Biochemist: The target is the archaeal 50S ribosomal protein L29.

Target sequence: MSKVRQHDPWSENTRLYNRKKSEIEDLFREVESEMKLQHLRYLERKENGSQKDKIRALLKYTRAKAVYDTLRWVAVERGAQHPLSSSFVNQSAPNNG

Starting nanobody: EVQLAESGGGLVEPGGSLRLSCAASGRIFSNYDLGWGRQAPGKQRELVATISSNGYASYVDSVKGRFTISRDNAKNTVYLQMNSLKPEDTAVYYCNAYNFYDPDQASPSWGQGTQVTVSS

The two are predicted to dock like this:
């Protein structure tokens, strides 16, 4: 079976359209709140010792933070750090700063 | 430091409602994310709801649609409206305050708690 090869979306003008400012702001607020909630859950579970729940909160936090950092870089903050730039390089201990 | 005082707990029948209040003092209230956690006997404290400094609310799945968090910055107060209460909601409810962006705050501030008991 032969599939029709999909075009690279970046070779088309699909990225010339911008989301409305209100839509970006709504998503940013939602993901910021999720990021902070899951970070707080992680802090609570880290002190209380439920490792399964701690890892779950950390994964949800990390996912939300990635979206948050992307939105800051793309639309919200001039000079925001690139979203793939990470403090995990050169860390000698677990840290979630 | 922010100091937190909860009130509004009590005994209520299943299906009933309660409104919890938490007064904050000692610091600028508007800079904090506020929230509620609860701890049932023999269990870990769990987060229930948060409301950001700009008013965006977030809930854990078990209370979505039943609980509503709100804040009144003029009164330095956060509220939790609890509707359709179930026996599994029985717990001590604690409010919290946390500024995620403050490098000097390593963990949230918690109040002393208010007891909510849902029993027939």
């Amino acid at each position: 079976m032969s599939k029709v090869r999909q075009h690279d979306p970046w070779s088309e003008n699909t990225r010339l359209y911008n989301r409305k400012k209100s839509e970006i702001e709504d998503l940013f607020r939602e993901v910021e709140s999720e990021m902070k909630l899951q970070h707080l859950r992680y802090l609570e579970r880290k002190e209380n010792g439920s490792q399964k729940d701690k890892i779950r909160a950390l994964l949800k936090y990390t996912r939300a933070k990635a979206v948050y950092d992307t939105l800051r870089w793309v639309a919200v903050e001039r000079g925001a750090q690139h979203p793939l730039s990470s403090s995990f390089v050169n860390q000698s201990a677990p840290n979630n700063g | 430091e922010v100091q937190l005082a909860e009130s509004g707990g009590g005994l209520v029948e299943p299906g009933g409602s309660l409104r919890l209040s938490c007064a904050a003092s000692g610091r600028i209230f508007s800079n904090y994310d506020l929230g509620w956690g609860r701890q049932a006997p023999g269990k870990q404290r769990e987060l229930v709801a948060t409301i950001s400094s700009n008013g965006y609310a977030s809930y854990v799945d078990s209370v979505k649609g039943r609980f509503t968090i709100s804040r009144d910055n003029a009164k330095n107060t956060v509220y939790l409206q609890m509707n359709s209460l179930k026996p599994e909601d029985t717990a001590v409810y604690y409010c919290n305050a946390y500024n995620f962006y403050d490098p000097d705050q390593a963990s949230p501030s918690w109040g002393q708690g208010t007891q909510v008991t849902v029993s027939s």

All structures and effects discussed here come from computation, not from experiment.

With each chain numbered sequentially, what does Tyr56Arg in the binder's CDR2 do?

Structural biologist: It is predicted to be neutral. Tyrosine lies against the target's Arg29, Glu30 and Ser33, whereas arginine keeps only the Arg29 contact, so the ring's wider coverage seems to matter little. The starting design remains the running best.

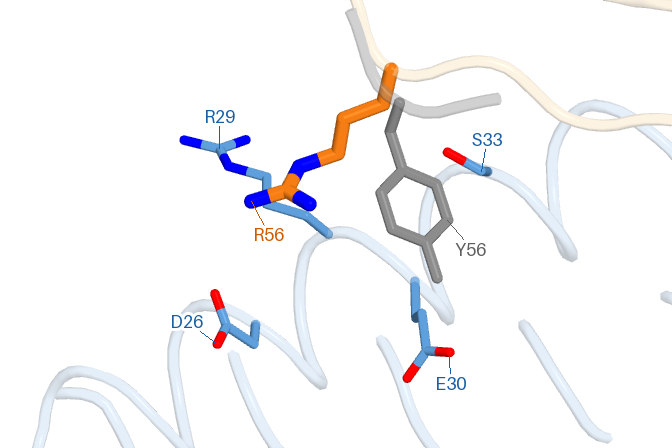
Tyr56Arg beside target Asp26, Arg29, Glu30 and Ser33, with the old side chain gray, the new one orange and target residues blue. Throughout, dashed lines are the polar contacts of just the one model drawn; only those that persist from model to model count as bonds in the text.

Biochemist: What about Ser107Tyr in CDR3?

Structural biologist: The mutant ranks about the same. Neither serine nor the much larger tyrosine makes a lasting contact with the target, so the added ring apparently goes unused. Serine stays.

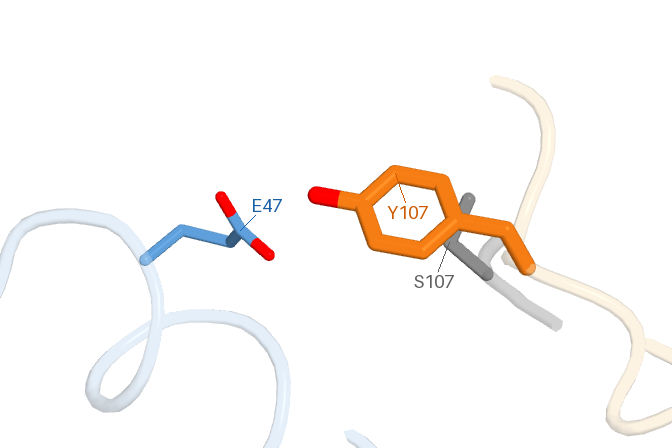
Ser107Tyr, shown with target Glu47.

Biochemist: And Asp33Gly in CDR1?

Structural biologist: That is predicted to weaken binding. Aspartate rests against the target's Lys36 and forms a salt bridge with it. Glycine has no side chain to do either, which may be why the mutant cannot be placed reliably on the target. Asp33 is kept.

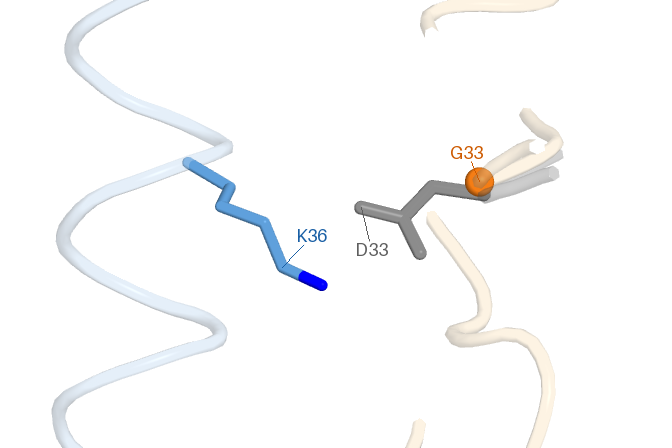
Asp33Gly laid onto the earlier design's pose, with target Lys36.

Biochemist: How does Ala106Lys in CDR3 fare?

Structural biologist: The modelled interface improves, and this becomes the running best. Both alanine and lysine only graze the target's Leu43, so local contacts do not explain the gain. The differences lie elsewhere: binder Thr50 now meets target Leu37, while binder Ser52 and Asn54 gain hydrogen bonds to the target's Ser33 and Arg29 backbone, respectively. A backbone hydrogen bond between binder Arg45 and target Arg45 is lost. The nanobody may be settling a little differently, to the benefit of CDR2.

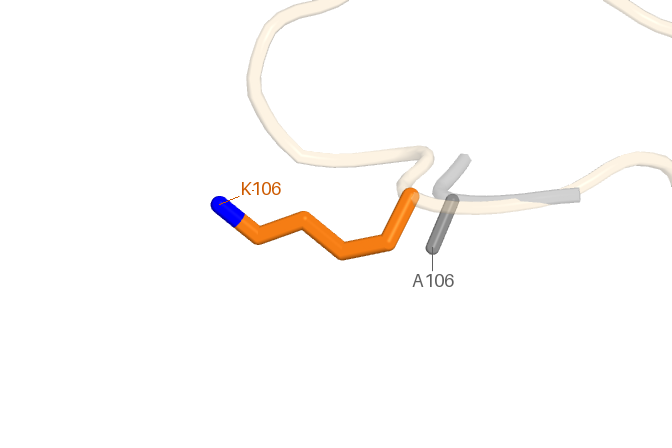
Ala106Lys, with no target residue near enough to be drawn.

Biochemist: With Lys106 in place, what comes of Asn96Lys in CDR3?

Structural biologist: It ranks far lower and is dropped. Asparagine only brushes the target's Leu40, yet with lysine no dependable binding arrangement emerges. A longer, charged side chain may be hard to accommodate beside that hydrophobic residue.

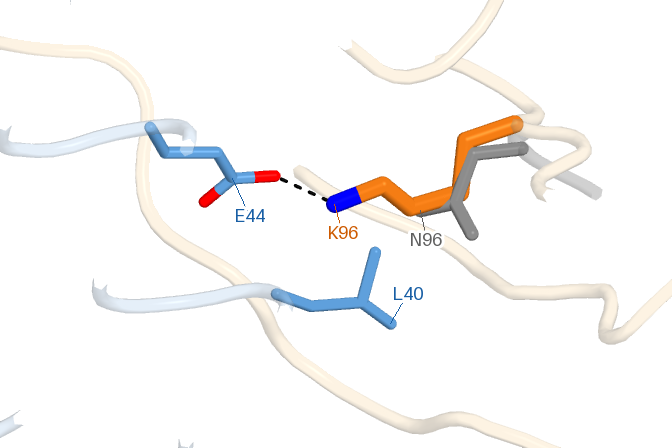
Asn96Lys, shown with target Leu40 and Glu44.

Biochemist: What happens with Tyr98Arg, in the same loop?

Structural biologist: The modelled interface deteriorates sharply, so Tyr98 stays. Its ring sits against the target's His39 and Leu43, whereas the mutant has no well-defined position on the target. That patch probably suits a broad, uncharged ring better than a flexible cation.

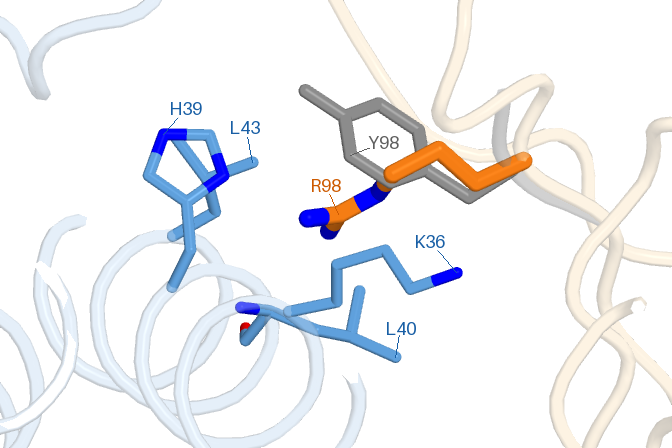
Tyr98Arg laid onto the earlier design's pose, with target Lys36, His39, Leu40 and Leu43.

Biochemist: And Tyr101Phe, also in CDR3?

Structural biologist: It performs about equally in silico. Removing the hydroxyl costs hydrogen bonds to the target's Glu32 and Tyr68, leaving faint contacts with those two and with its Lys36 and Ala93. Meanwhile, binder Arg45 regains its backbone hydrogen bond, and binder Ser52 switches its bond from target Ser33 to Lys36. Either these shifts compensate or the hydroxyl contributes little. Tyrosine is retained.

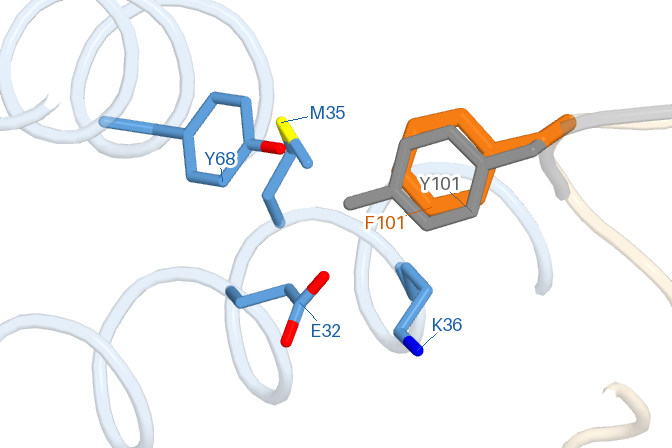
Tyr101Phe among target Glu32, Met35, Lys36 and Tyr68.

Biochemist: What does the neighbouring substitution Phe100Ala do?

Structural biologist: It is predicted to be strongly deleterious. Phenylalanine nestles among the target's Met35, Lys36, His39 and Tyr61, and with alanine the complex has no reliable geometry. A methyl group presumably cannot fill the space the ring occupies. The running best is unchanged.

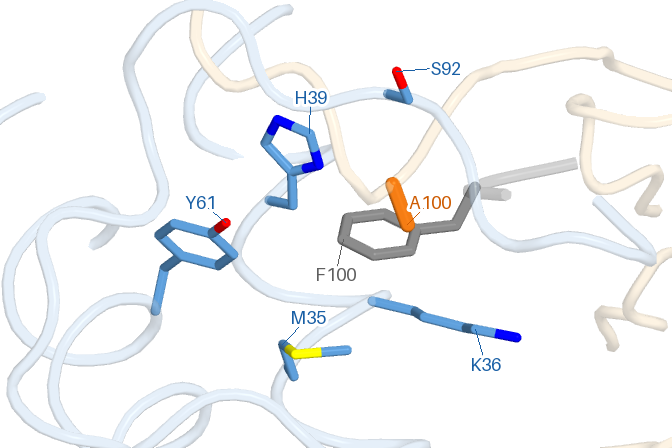
Phe100Ala, shown with target Met35, Lys36, His39, Tyr61 and Ser92.

Biochemist: How about Pro108Ala, further along CDR3?

Structural biologist: The ranking hardly moves. Proline leans on the target's Leu40, which alanine scarcely reaches. The CDR2 contacts that came with Lys106 disappear, but the binder's framework gains others: Gln44 and Arg45 engage target Arg45, and Leu47 meets target Leu37. This looks like an even trade, and proline stays.

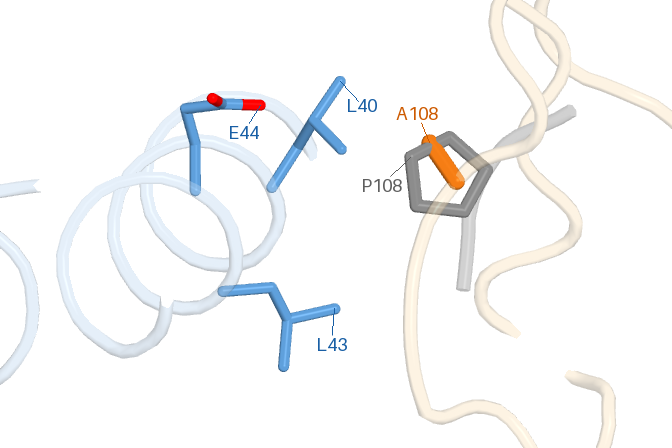
Pro108Ala beside target Leu40, Leu43 and Glu44.

Biochemist: What is the prediction for Phe100Tyr in CDR3?

Structural biologist: It is predicted to strengthen binding, and joins Lys106 in the running best. The ring keeps its contacts with the target's Met35, Lys36, His39 and Tyr61, and a hydrogen bond to that Tyr61 is added. Binder Tyr98 also shifts its packing from target His39 to Leu40. The likely advantage is a new polar interaction that leaves the aromatic fit intact.

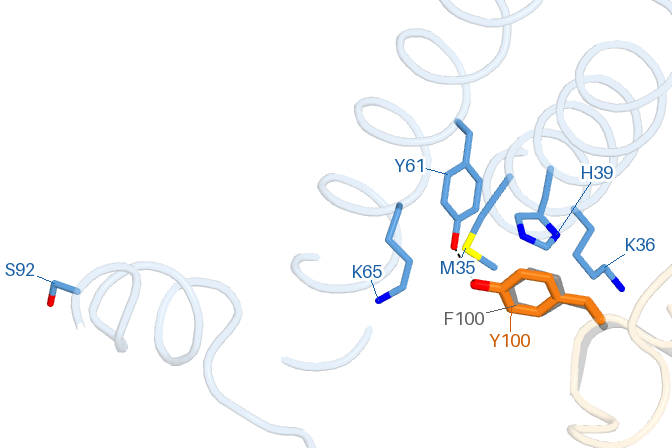
Phe100Tyr among target Met35, Lys36, His39, Tyr61, Lys65 and Ser92.

Biochemist: On that background, what about Lys106Tyr in CDR3?

Structural biologist: It underperforms badly in silico, so lysine is kept. Lysine only skims the target's Leu43, yet the tyrosine mutant finds no convincing placement. Since both alanine and lysine are accommodated, a bulky, rigid ring may disturb the loop or its approach, though the contacts do not establish that.

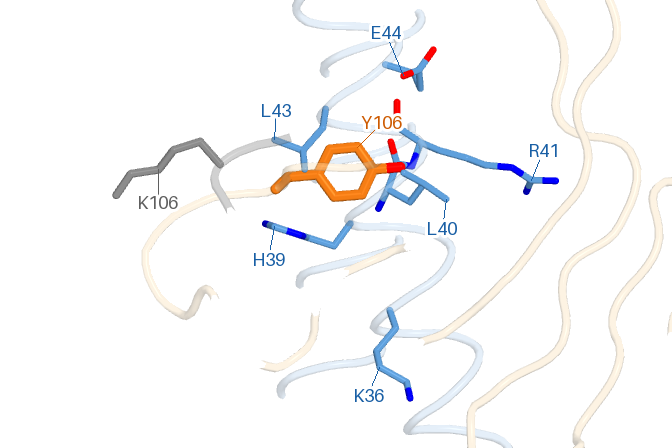
Lys106Tyr laid onto the earlier design's pose, with target Lys36, His39, Leu40, Arg41, Leu43 and Glu44.

Biochemist: And Asp33Glu in CDR1?

Structural biologist: This is predicted to weaken binding greatly. Glutamate carries the same charge as the aspartate that pairs with target Lys36, but the mutant's position on the target becomes uncertain. Taken with the glycine result, this suggests that the site needs both the negative charge and aspartate's short reach. Asp33 stays.

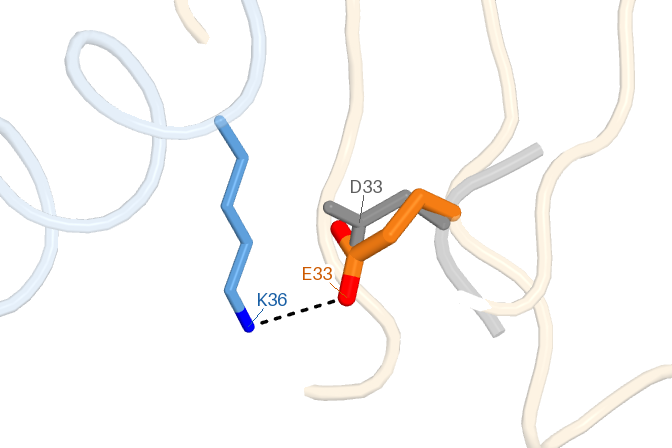
Asp33Glu, shown with target Lys36.

Biochemist: How does Ser52Asn in CDR2 compare?

Structural biologist: It ranks lower and is set aside. Serine hydrogen-bonds to the target's Ser33, while asparagine makes only glancing contact with its Glu32 and Lys36. The binder's Gln44, Ser53 and Asn54 also lose hydrogen bonds, despite new packing by its Gln44, Leu47 and Tyr56. The larger amide may nudge CDR2 out of register with its partners.

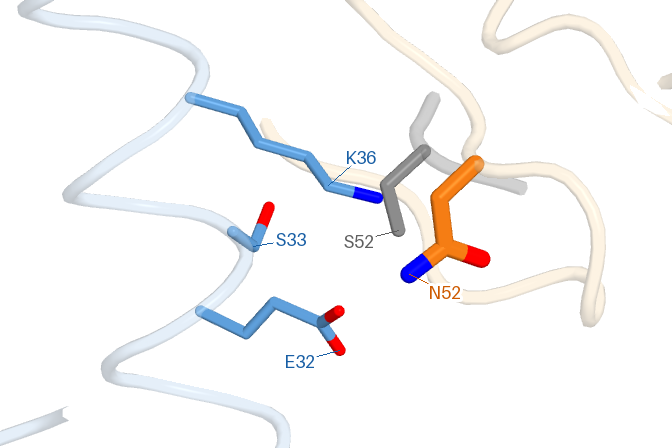
Ser52Asn beside target Glu32, Ser33 and Lys36.

Biochemist: What about Asn54His, in the same loop?

Structural biologist: The modelled interface deteriorates. Asparagine hydrogen-bonds to the target's Glu32, Ser33 and Arg29 backbone, whereas histidine bonds and packs with Arg29 alone. Binder Tyr56 gains contact with that arginine, but binder Ser53 loses its bond to target Lys36, and binder Tyr98 its packing with target Leu40. The compact amide, both donor and acceptor, seems better shaped to serve several partners, and it is retained.

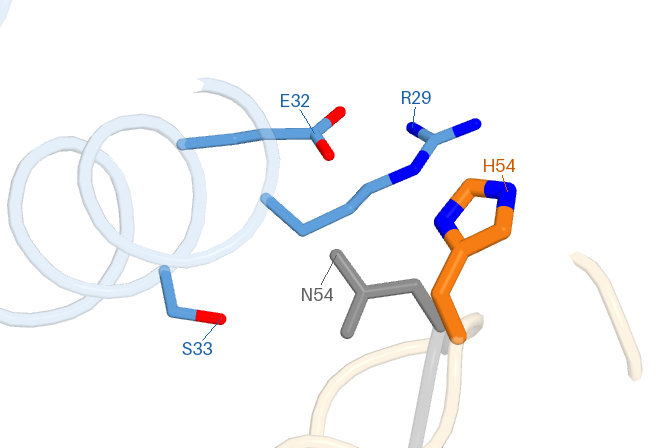
Asn54His beside target Arg29, Glu32 and Ser33.

Biochemist: Back in CDR3, what does Tyr100Arg do?

Structural biologist: That mutant ranks far below the running best, which keeps Tyr100. In place of tyrosine's packing and its hydrogen bond to target Tyr61, there is no trustworthy model of the complex. With both alanine and arginine faring poorly, the site appears to favor an aromatic ring over mere size.

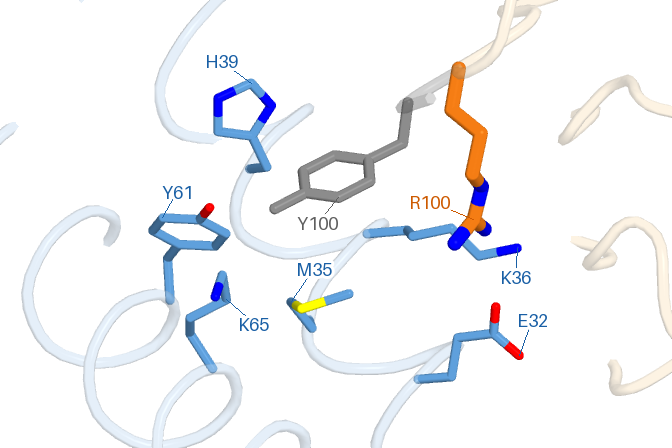
Tyr100Arg laid onto the earlier design's pose, with target Glu32, Met35, Lys36, His39, Tyr61 and Lys65.

Biochemist: And Thr50Phe in CDR2?

Structural biologist: It outperforms the running best in silico and replaces it. Threonine contacts just Leu37 on the target, while phenylalanine spreads across Ser33, Lys36, Leu37 and Leu40. Binder Ser52 and Tyr101 also gain contacts with target Lys36, and binder Tyr98 trades a hydrogen bond to target His39 for packing against it. The ring plausibly helps by covering nonpolar surface along successive turns of the helix.

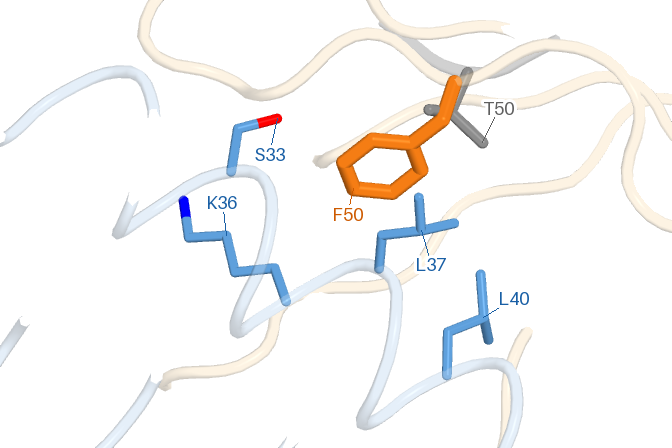
Thr50Phe beside target Ser33, Lys36, Leu37 and Leu40.

Biochemist: With Phe50 included, how does Ser53Asp in CDR2 fare?

Structural biologist: The substitution is predicted to be neutral, so serine stays. Its hydrogen bond to target Lys36 becomes a salt bridge, but the new carboxylate also lies near the target's negatively charged Glu32, and binder Tyr101 loses its packing with that lysine. The gain and the costs may cancel.

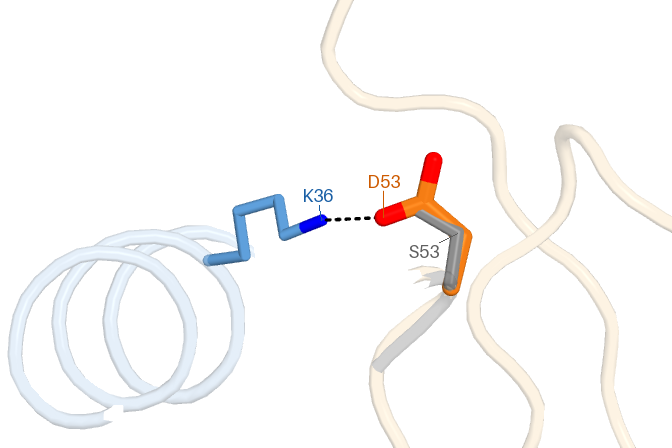
Ser53Asp, shown with target Lys36.

Biochemist: Which design is best overall?

Structural biologist: The one carrying Thr50Phe, Phe100Tyr and Ala106Lys. It ranks far higher than the starting nanobody, although confidence in its modelled interface is only moderate.

Its sequence: EVQLAESGGGLVEPGGSLRLSCAASGRIFSNYDLGWGRQAPGKQRELVAFISSNGYASYVDSVKGRFTISRDNAKNTVYLQMNSLKPEDTAVYYCNAYNYYDPDQKSPSWGQGTQVTVSS

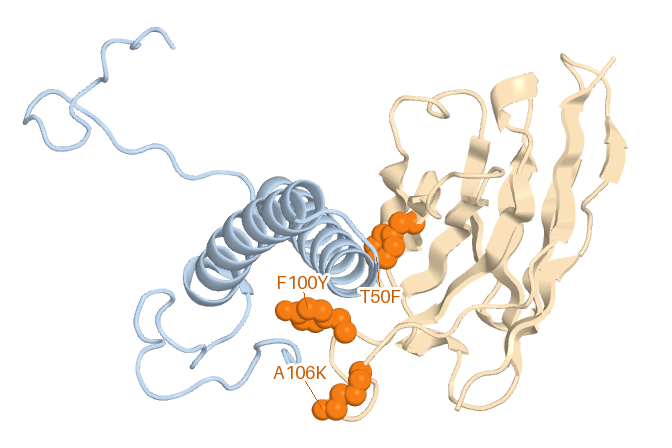
The whole final complex, with the target pale blue, the binder pale orange and side chains that differ from the start as orange spheres.

Biochemist: So what does this target want from a binder?

Structural biologist: The predictions favor aromatic rings along the target helix that bears Lys36 and Leu40. Binder Phe50 covers those residues, binder Tyr98 lies against target His39 and Leu43, and binder position 100 does best with a tyrosine that also hydrogen-bonds to target Tyr61.

They also favor short polar side chains: binder Asp33 to pair with target Lys36, and binder Ser52 and Asn54 to hydrogen-bond along the helix. Lysine is preferred at binder position 106, for unclear reasons. The framework's Gln44, Arg45, Leu47 and Trp110 extend the interface toward target Glu44 and Asn48, but no mutant tests their importance.

Binder positions 53, 56, 101, 107 and 108 each tolerate the one substitution tried. What the predictions disfavor in the binder is removing or lengthening the acid at 33, enlarging 52 or 54, stripping the ring from 100, putting tyrosine at 106, or placing a long, positively charged side chain at 96, 98 or 100.